Target, a PEBP-like protein from Sordariomycetes: MQSRSLLALAASGALAATPPGFEPSSETGLLVSYGGVAALDGTVVAKEVTQEAPTIGTQSKLDGTSFAVLMIDLDIPTNNPPETNTLLHWMQTGLTQSSSAITLNTTLGSTSAFLFSVPQDQEAFGPYFGPSPPARIPLSHTYTEIIVDTSDASEEDLSVLKTAAESRQGFNAQTVLTSAGLADKVVAGNFFNVTNPGPVQDATASNSTTGGGNSTNPGSSPSQSPITNAAVSQRGSASLFAAMMAGIALLAL

Starting design, a 64-residue minibinder: MTKKEKKIVETLRKIYEKVRKSGIKPTKSEFFGIFMQEGKRMGLIDDEDSFIKALEIFDKLEKQ

Co-folded model of the target and the binder:
């Protein structure tokens, strides 16, 4: 005799894990929030809210002292559909976890989580690039985030990660983490979907000429969370950044 | 080369020249971050296909 109330309890409080078939896997759910939109358990999330790095955390504090996050697109179109490729969207090392749980309000309700944060001077190995599926097969892409415990990683191990992050295309988490000695150190994960509304466009003619014709920001941005704005340190390179931004601003033509 | 690819190359070359003329030597990651930000703002990098193409073009420019 099976009880349906056990299923309801699991659905109400559970975070999902890495998607089926993903390796290295974890059964510990990662909370992922884009400005209050929960992006986990295969939820379809609107592209426009995923364009900056999310808030991430776990419901229980992890034992490690240093972590990395990797975000991988599993559904990059190829010239031979339905075959797909992978793409590394984000790799940030040097994460630390908050000492106490912080209450977050998301589309799943209020929850307490120990949040990850980046020390001010830690540059990403692969700077965040937000989900943006093209109008090709498949229209829907699965994005997987994993947390790797790097507490015992050597500088040589981290160098393996950094080198792999420079390629981005064809990124295979199992292969890369094995090479760094970190395949058994995946301690949390989750996944979500972003879908291009279509229709599928003819890719053979490179007719993506319309891709540049539409404004990149027709929707107003949601209110930005201050904790999601940690990608580039303004303090460490202020004079360099100011000179580059001034030059870029003058590219009117 | 496609029309979009030509525009990406042209934009990358302009940014590269301005950074070099300023005398600033950014890391590869810092330089690529500026290109990605500007390319997104200009509508040249608007999906993962264009992102992948920009990565390929950037790598070719780095080797010149």
């Amino acid at each position: 005799m099976q009880s349906r109330s056990l299923l309801a309890l699991a659905a109400s409080g559970a975070l999902a894990a890495t998607p089926p078939g993903f390796e290295p896997s974890s059964e510990t759910g990662l909370l992922v929030s884009y400005g209050g939109v929960a992006a986990l358990d295969g939820t379809v999330v609107a592209k426009e809210v995923t364009q900056e790095a999310p808030t991430i955390g776990t419901q229980s504090k992890l034992d490690g002292t240093s972590f990395a996050v990797l975000m991988i697109d599993l559904d990059i179109p190829t010239n031979n559909p339905p075959e797909t490729n992978t793409l590394l969207h984000w790799m940030q090392t040097g994460l630390t976890q908050s000492s106490s749980a912080i209450t977050l309000n998301t589309t799943l309700g209020s929850t307490s989580a120990f949040l990850f944060s980046v020390p001010q001077d830690q540059e990403a190995f692969g700077p965040y690039f937000g989900p943006s599926p093209p109008a090709r097969i498949p229209l829907s892409h699965t994005y997987t985030e994993i947390i790797v415990d790097t507490s015992d990683a050597s500088e040589e191990d981290l160098s393996v990660l950094k080198t792999a992050a420079e390629s981005r295309q064809g990124f295979n988490a199992q292969t890369v983490l094995t090479s760094a000695g970190l395949a058994d150190k995946v301690v949390a994960g989750n996944f979500f979907n972003v879908t291009n509304p279509g229709p599928v466009q003819d890719a053979t003619a490179s007719n993506s000429t319309t891709g540049g014709g539409n404004s990149t920001n027709p929707g107003s941005s949601p209110s930005q969370s201050p904790i999601t704005n940690a990608a580039v340190s303004q303090r460490g390179s202020a004079s360099l950044f100011a000179a580059m931004m001034a030059g870029i601003a003058l590219l009117a033509l | 080369m496609t029309k979009k690819e030509k525009k990406i190359v042209e934009t990358l070359r302009k940014i590269y020249e301005k950074v070099r003329k300023s005398g600033i030597k950014p890391t590869k990651s810092e330089f690529f971050g500026i290109f990605m930000q500007e390319g997104k703002r200009m509508g040249l990098i608007d999906d993962e296909d264009s992102f992948i193409k920009a990565l390929e073009i950037f790598d070719k420019l780095e080797k010149q």

The starting design sets its third helix against a pocket on the target. Binder E48 reaches in to hydrogen-bond with target H89, H141 and Y143 and the backbone of S132, close to the like-charged D73. Beside it, binder D49 forms a salt bridge with target R136, while binder F51, I52 and L55 cover a surface made of target I76, L87, F129, R168 and Q169. Binder M36 and I45 also lean on F129. Elsewhere, binder K18, I24, P26, I34 and E38 meet a hydrophobic target helix bearing M244, G247, I248 and L251.

Binding was never measured, and every structure and effect described here comes from a prediction model.

## Mutant 1: G43R and E48R

With G43R and E48R, the binder is far less likely to bind, by the model. No reliable placement emerges. Binder G43 has no stable contact to lose, so suspicion falls on E48: arginine might seem to complement target D73, but it is longer and cannot accept hydrogen bonds as a carboxylate does. The pairing leaves this unproven.

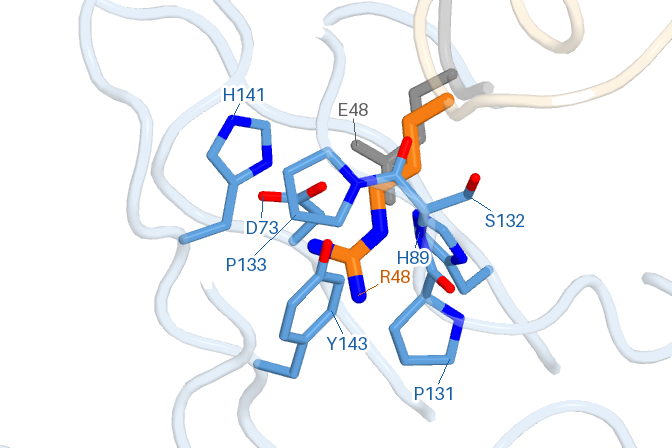
E48R overlaid on the earlier pose, with the old side chain gray, the new one orange, and target residues including D73, H89, H141 and Y143 blue. Throughout, dashed lines are the polar contacts of just the one model drawn; some don't hold up in repeat predictions, and the text doesn't count them.

## Mutant 2: E30Q

E30Q leaves computed binding about level. Glutamine removes a negative charge near target E123 and rests against target M244, which suggests that the repulsion costs little. The starting sequence remains the working design.

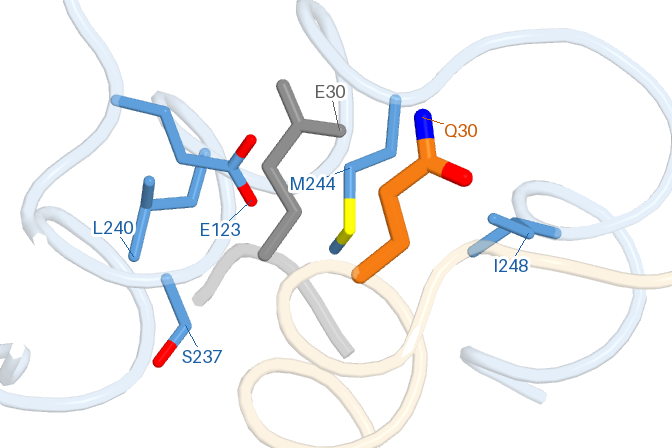
E30Q with target E123, M244 and neighboring residues.

## Mutant 3: V19A and I45D

The V19A, I45D mutant ranks lower and is set aside. Position 19 has no lasting target contact in either form, while aspartate at 45 gives up the isoleucine's packing against target F129. The binder moves, gaining contacts with target R235 and F125 but loosening its hold on M244, I248 and L251.

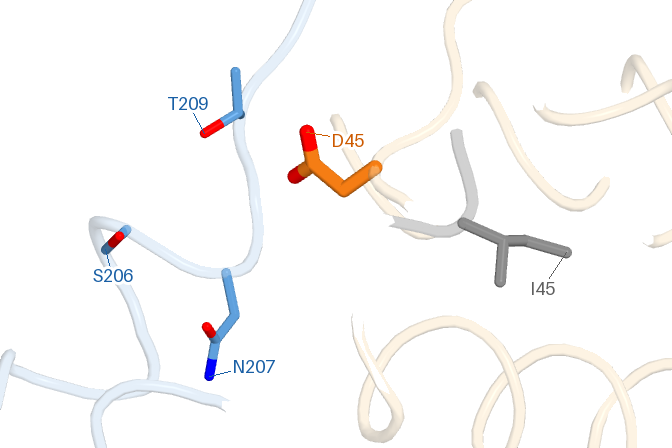
I45D with target S206, N207 and T209, the old binder overlaid on the new pose.

## Mutant 4: I45D

I45D alone is also expected to hurt, so V19A is not needed to explain the previous loss. Contact with target F129 again disappears, and a new salt bridge from binder D46 to target K47 does not compensate. A short, charged side chain is probably a poor partner for the aromatic ring.

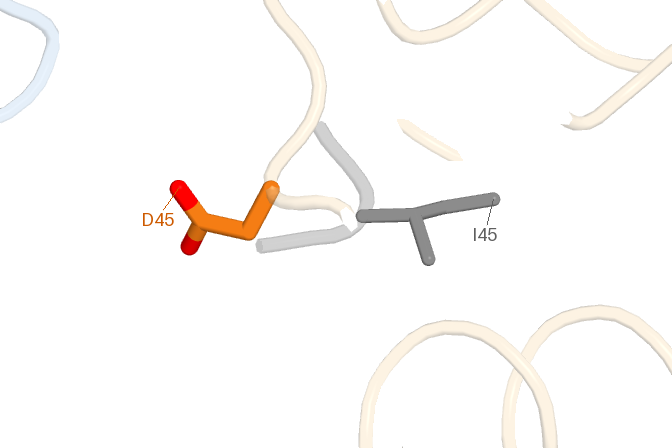
I45D, the old binder overlaid on the new pose, with no target residue near enough to draw.

## Mutant 5: E48I and I52Y

Computed binding drops sharply with E48I and I52Y, and the model cannot settle on a pose. Isoleucine cannot make the side-chain hydrogen bonds of E48, and tyrosine may crowd the space that I52 fills against target I76, L87 and Q169. Either could be responsible.

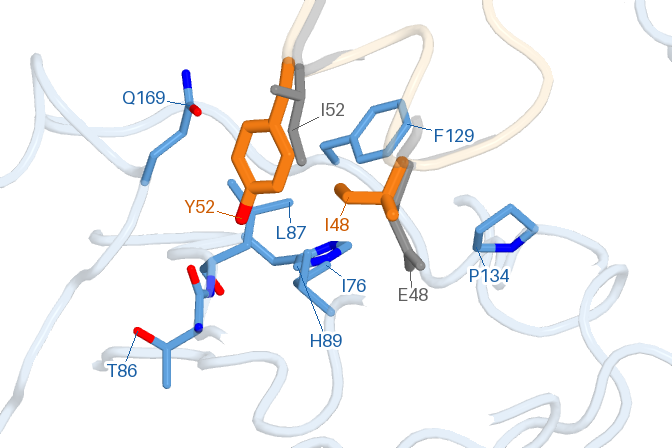
E48I and I52Y overlaid on the earlier pose, near target I76, L87, H89 and Q169.

## Mutant 6: D47E and E56Y

D47E with E56Y ranks far lower, leaving no trustworthy complex to inspect. Binder D47 lies against target S132 and P134 just before the third helix, where even an extra methylene might disturb the fit. Binder E56 only grazes target Q169, but a bulky ring there cannot be ruled out as the cause.

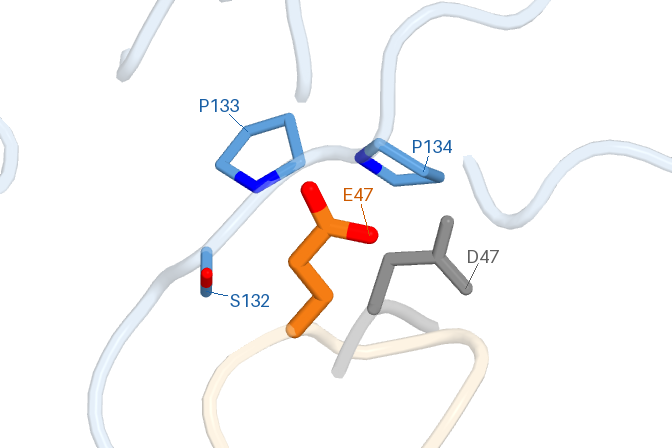
D47E beside target S132, P133 and P134.

## Mutant 7: L55R

L55R is expected to hurt binding. Leucine packs against target R168, whereas arginine merely brushes target E166 in a shifted pose. The likely cost is trading a nonpolar contact for a positive charge beside another arginine.

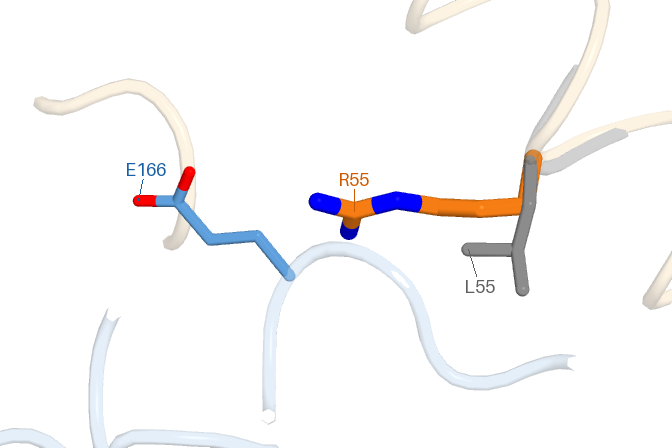
L55R near target E166, the old binder overlaid on the new pose.

## Mutant 8: E30R and D47V

The mutant carrying E30R and D47V is much less likely to bind, by the model, which finds no dependable pose. Arginine could in principle pair with target E123, while valine puts a branched, nonpolar group beside target S132 and P134. This second large loss involving D47 hints that the aspartate matters, though neither mutant isolates it.

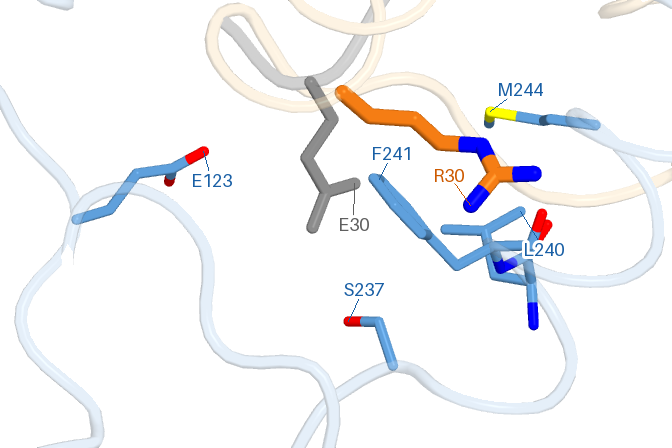
E30R overlaid on the earlier pose, near target E123, L240 and M244.

## Mutant 9: M36I and S50E

Computed binding goes up with M36I and S50E, and this mutant becomes the working design. Isoleucine touches target F129 more lightly than methionine does, but the binder shifts so that its K40 lies against that ring, while its I34 leaves target I248. Position 50 has no persistent contact before or after. These contacts do not clearly explain the gain or assign it to either replacement.

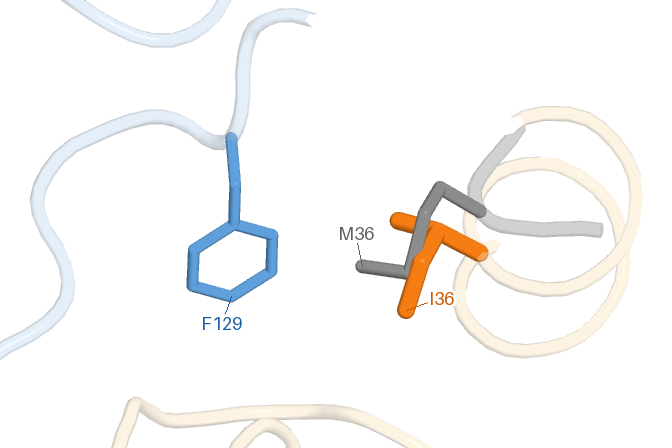
M36I beside target F129.

## Mutant 10: Q37W and F51Y

Adding Q37W and F51Y sends computed binding far down. Tryptophan gives position 37 new contacts with target M245 and I248. Tyrosine retains the phenylalanine's packing on target L87, F129 and R168 and adds a hydrogen bond to R168. However, the binder shifts and its L55 loses R168. The larger side chains may displace it from a better fit, despite the added contacts.

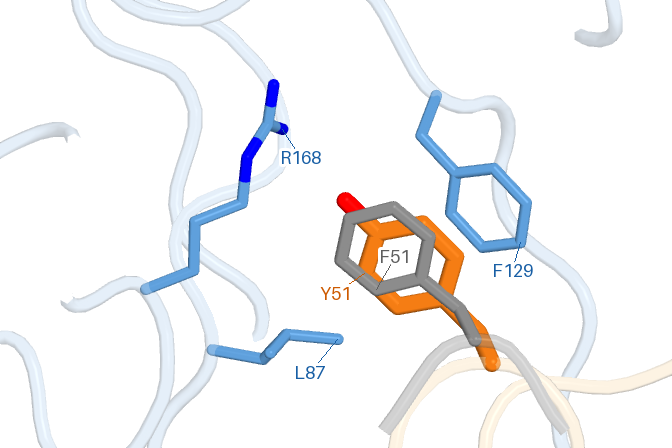
F51Y among target L87, F129 and R168.

## Mutant 11: S29I and E48N

S29I with E48N ranks far below the working design and has no well-defined pose. Isoleucine lacks the hydroxyl that suits binder S29 to hydrogen bonding with the backbone of target F125. Asparagine is polar, but neutral and shorter than glutamate, so it may fail to engage target H89, H141 and Y143.

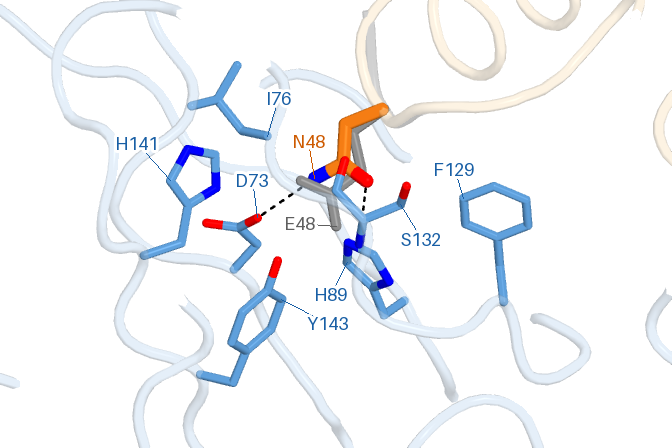
E48N with target D73, H89, S132, H141 and Y143.

## Mutant 12: I45V and E56Q

I45V and E56Q together make little difference to the ranking and are not kept. Valine preserves the packing against target F129 that aspartate loses, consistent with a need for nonpolar character at 45. Glutamine at 56 turns a glancing contact with target Q169 into a hydrogen bond.

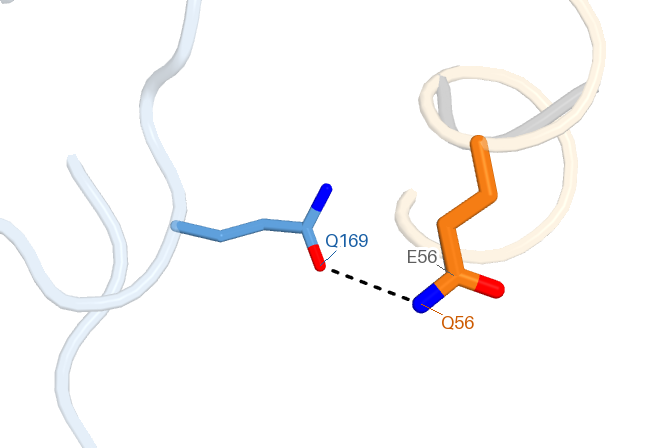
E56Q near target Q169, the old binder overlaid on the new pose.

## Mutant 13: S29A and I34M

With S29A and I34M, the binder is about as likely to bind as before, by the model. Alanine loses the hydrogen bond to the backbone of target F125, and methionine loses the packing of I34 on target F241 and M244. Neither contact appears essential, which points toward E48N as the main problem in mutant 11.

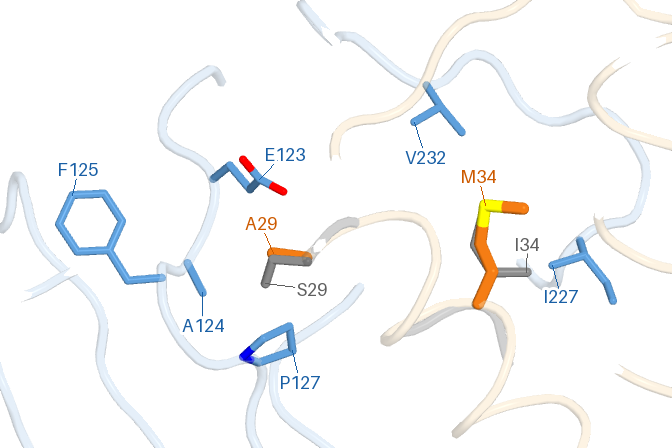
S29A and I34M with target E123, A124, F125 and P127, the old binder overlaid on the new pose.

## Mutant 14: E56Q

E56Q by itself is expected neither to help nor to hurt. The hydrogen bond to target Q169 forms again, perhaps too exposed to water to add much. Taken with mutant 12, this suggests that I45V is also roughly neutral. The working design is unchanged.

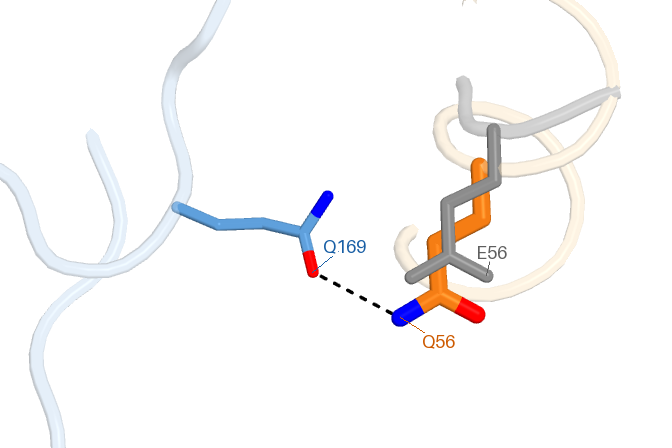
E56Q and target Q169, the old binder overlaid on the new pose.

## Mutant 15: D59K

D59K ranks higher and joins the working design. Aspartate has no steady partner here, whereas the longer lysine reaches target S167, packing against it and hydrogen-bonding to its backbone. As the pose adjusts, binder I34 regains target I248 and binder E56 bonds to target Q169. Reach and hydrogen-bond donation plausibly account for the gain, perhaps aided by a positive charge near target E166.

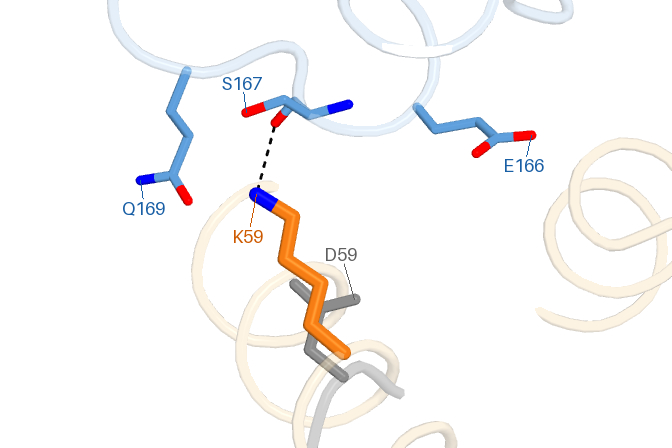
D59K beside target E166, S167 and Q169.

## Mutant 16: K21R

Computed binding hardly moves with K21R, which is not retained. Lysine only skims target L251, and arginine finds no regular partner. Binder S29 loses its bond to target F125, again without evident cost.

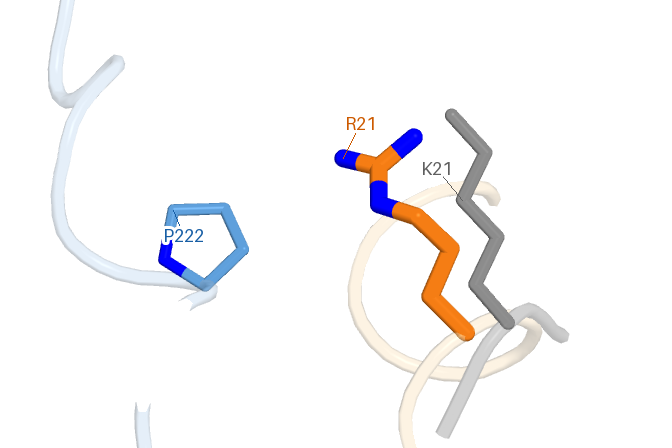
K21R with target P222, the old binder overlaid on the new pose.

## Mutant 17: I15V and K28L

The I15V, K28L mutant ranks lower. Valine loses a faint contact with target I248, and leucine exchanges the lysine's contact with target E166 for packing on target L240 and M244. Contacts along that hydrophobic helix reshuffle. Losing a positive charge beside E166 may be the cost, although the replacements are not tested separately.

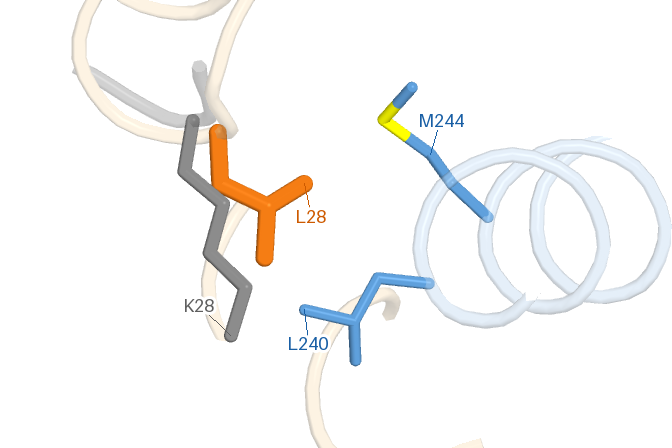
K28L against target L240 and M244, the old binder overlaid on the new pose.

## Mutant 18: I15L and G43H

I15L with G43H is expected to help, and both are carried forward. Neither new side chain holds a target contact, and the shifted pose loses hydrogen bonds from binder S29 to target F125 and from binder D46 to target S132. The contacts leave the gain unexplained, though an effect on the binder's own fold is possible.

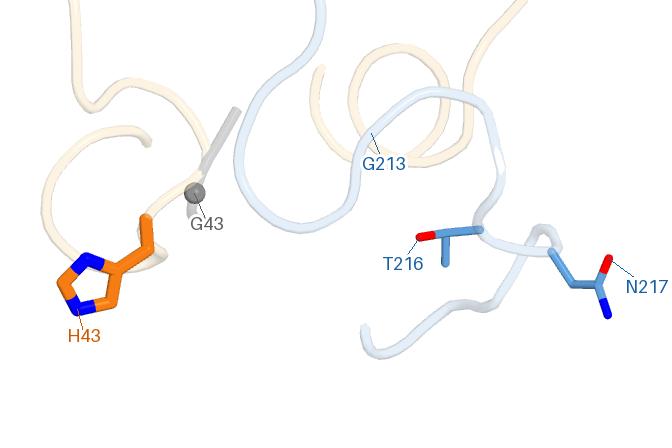
G43H with target G213, T216 and N217.

## The final design

The best design carries I15L, M36I, G43H, S50E and D59K. It ranks far higher than the start, and its interface is predicted with confidence.

Final sequence: MTKKEKKIVETLRKLYEKVRKSGIKPTKSEFFGIFIQEGKRMHLIDDEDEFIKALEIFKKLEKQ

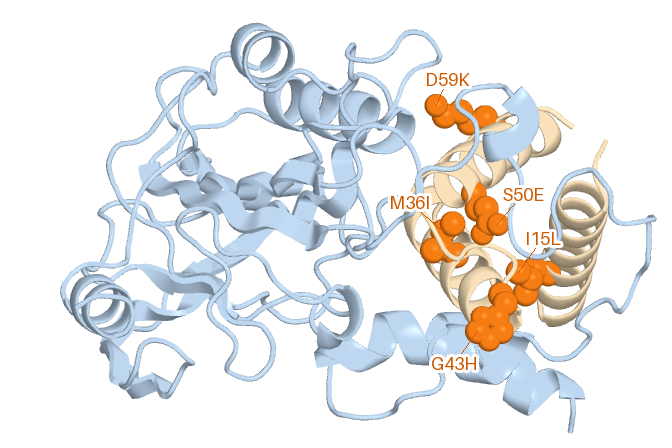
The final complex, target pale blue and binder pale orange, with side chains that differ from the start as orange spheres.

## What the predictions favor

The predictions favor glutamate at binder position 48, hydrogen-bonded to target H89, H141 and Y143 despite the nearby D73. Every mutant replacing it loses a credible pose, although each carries a second replacement. The same holds for binder D47, against target S132 and P134. Binder D49 keeps its salt bridge to target R136 but is untested.

Around this polar center, the model prefers nonpolar side chains: isoleucine or valine at binder position 45 against target F129, and leucine at 55 against target R168. Aspartate at 45 and arginine at 55 each lower computed binding. Binder F51 and I52 cover target L87 and its neighbors, and tyrosine at either appears only in pairs that rank far lower.

At the rim, lysine is favored at binder position 59, reaching target S167, and more tentatively at 28, where it ends in a salt bridge with target E166. Modest replacements at binder positions 21, 29, 30, 34 and 56 change little. Extra packing on the target helix around M244 and I248 brings no predicted gain in these mutants, so it is best not pursued at the expense of the fit around binder E48.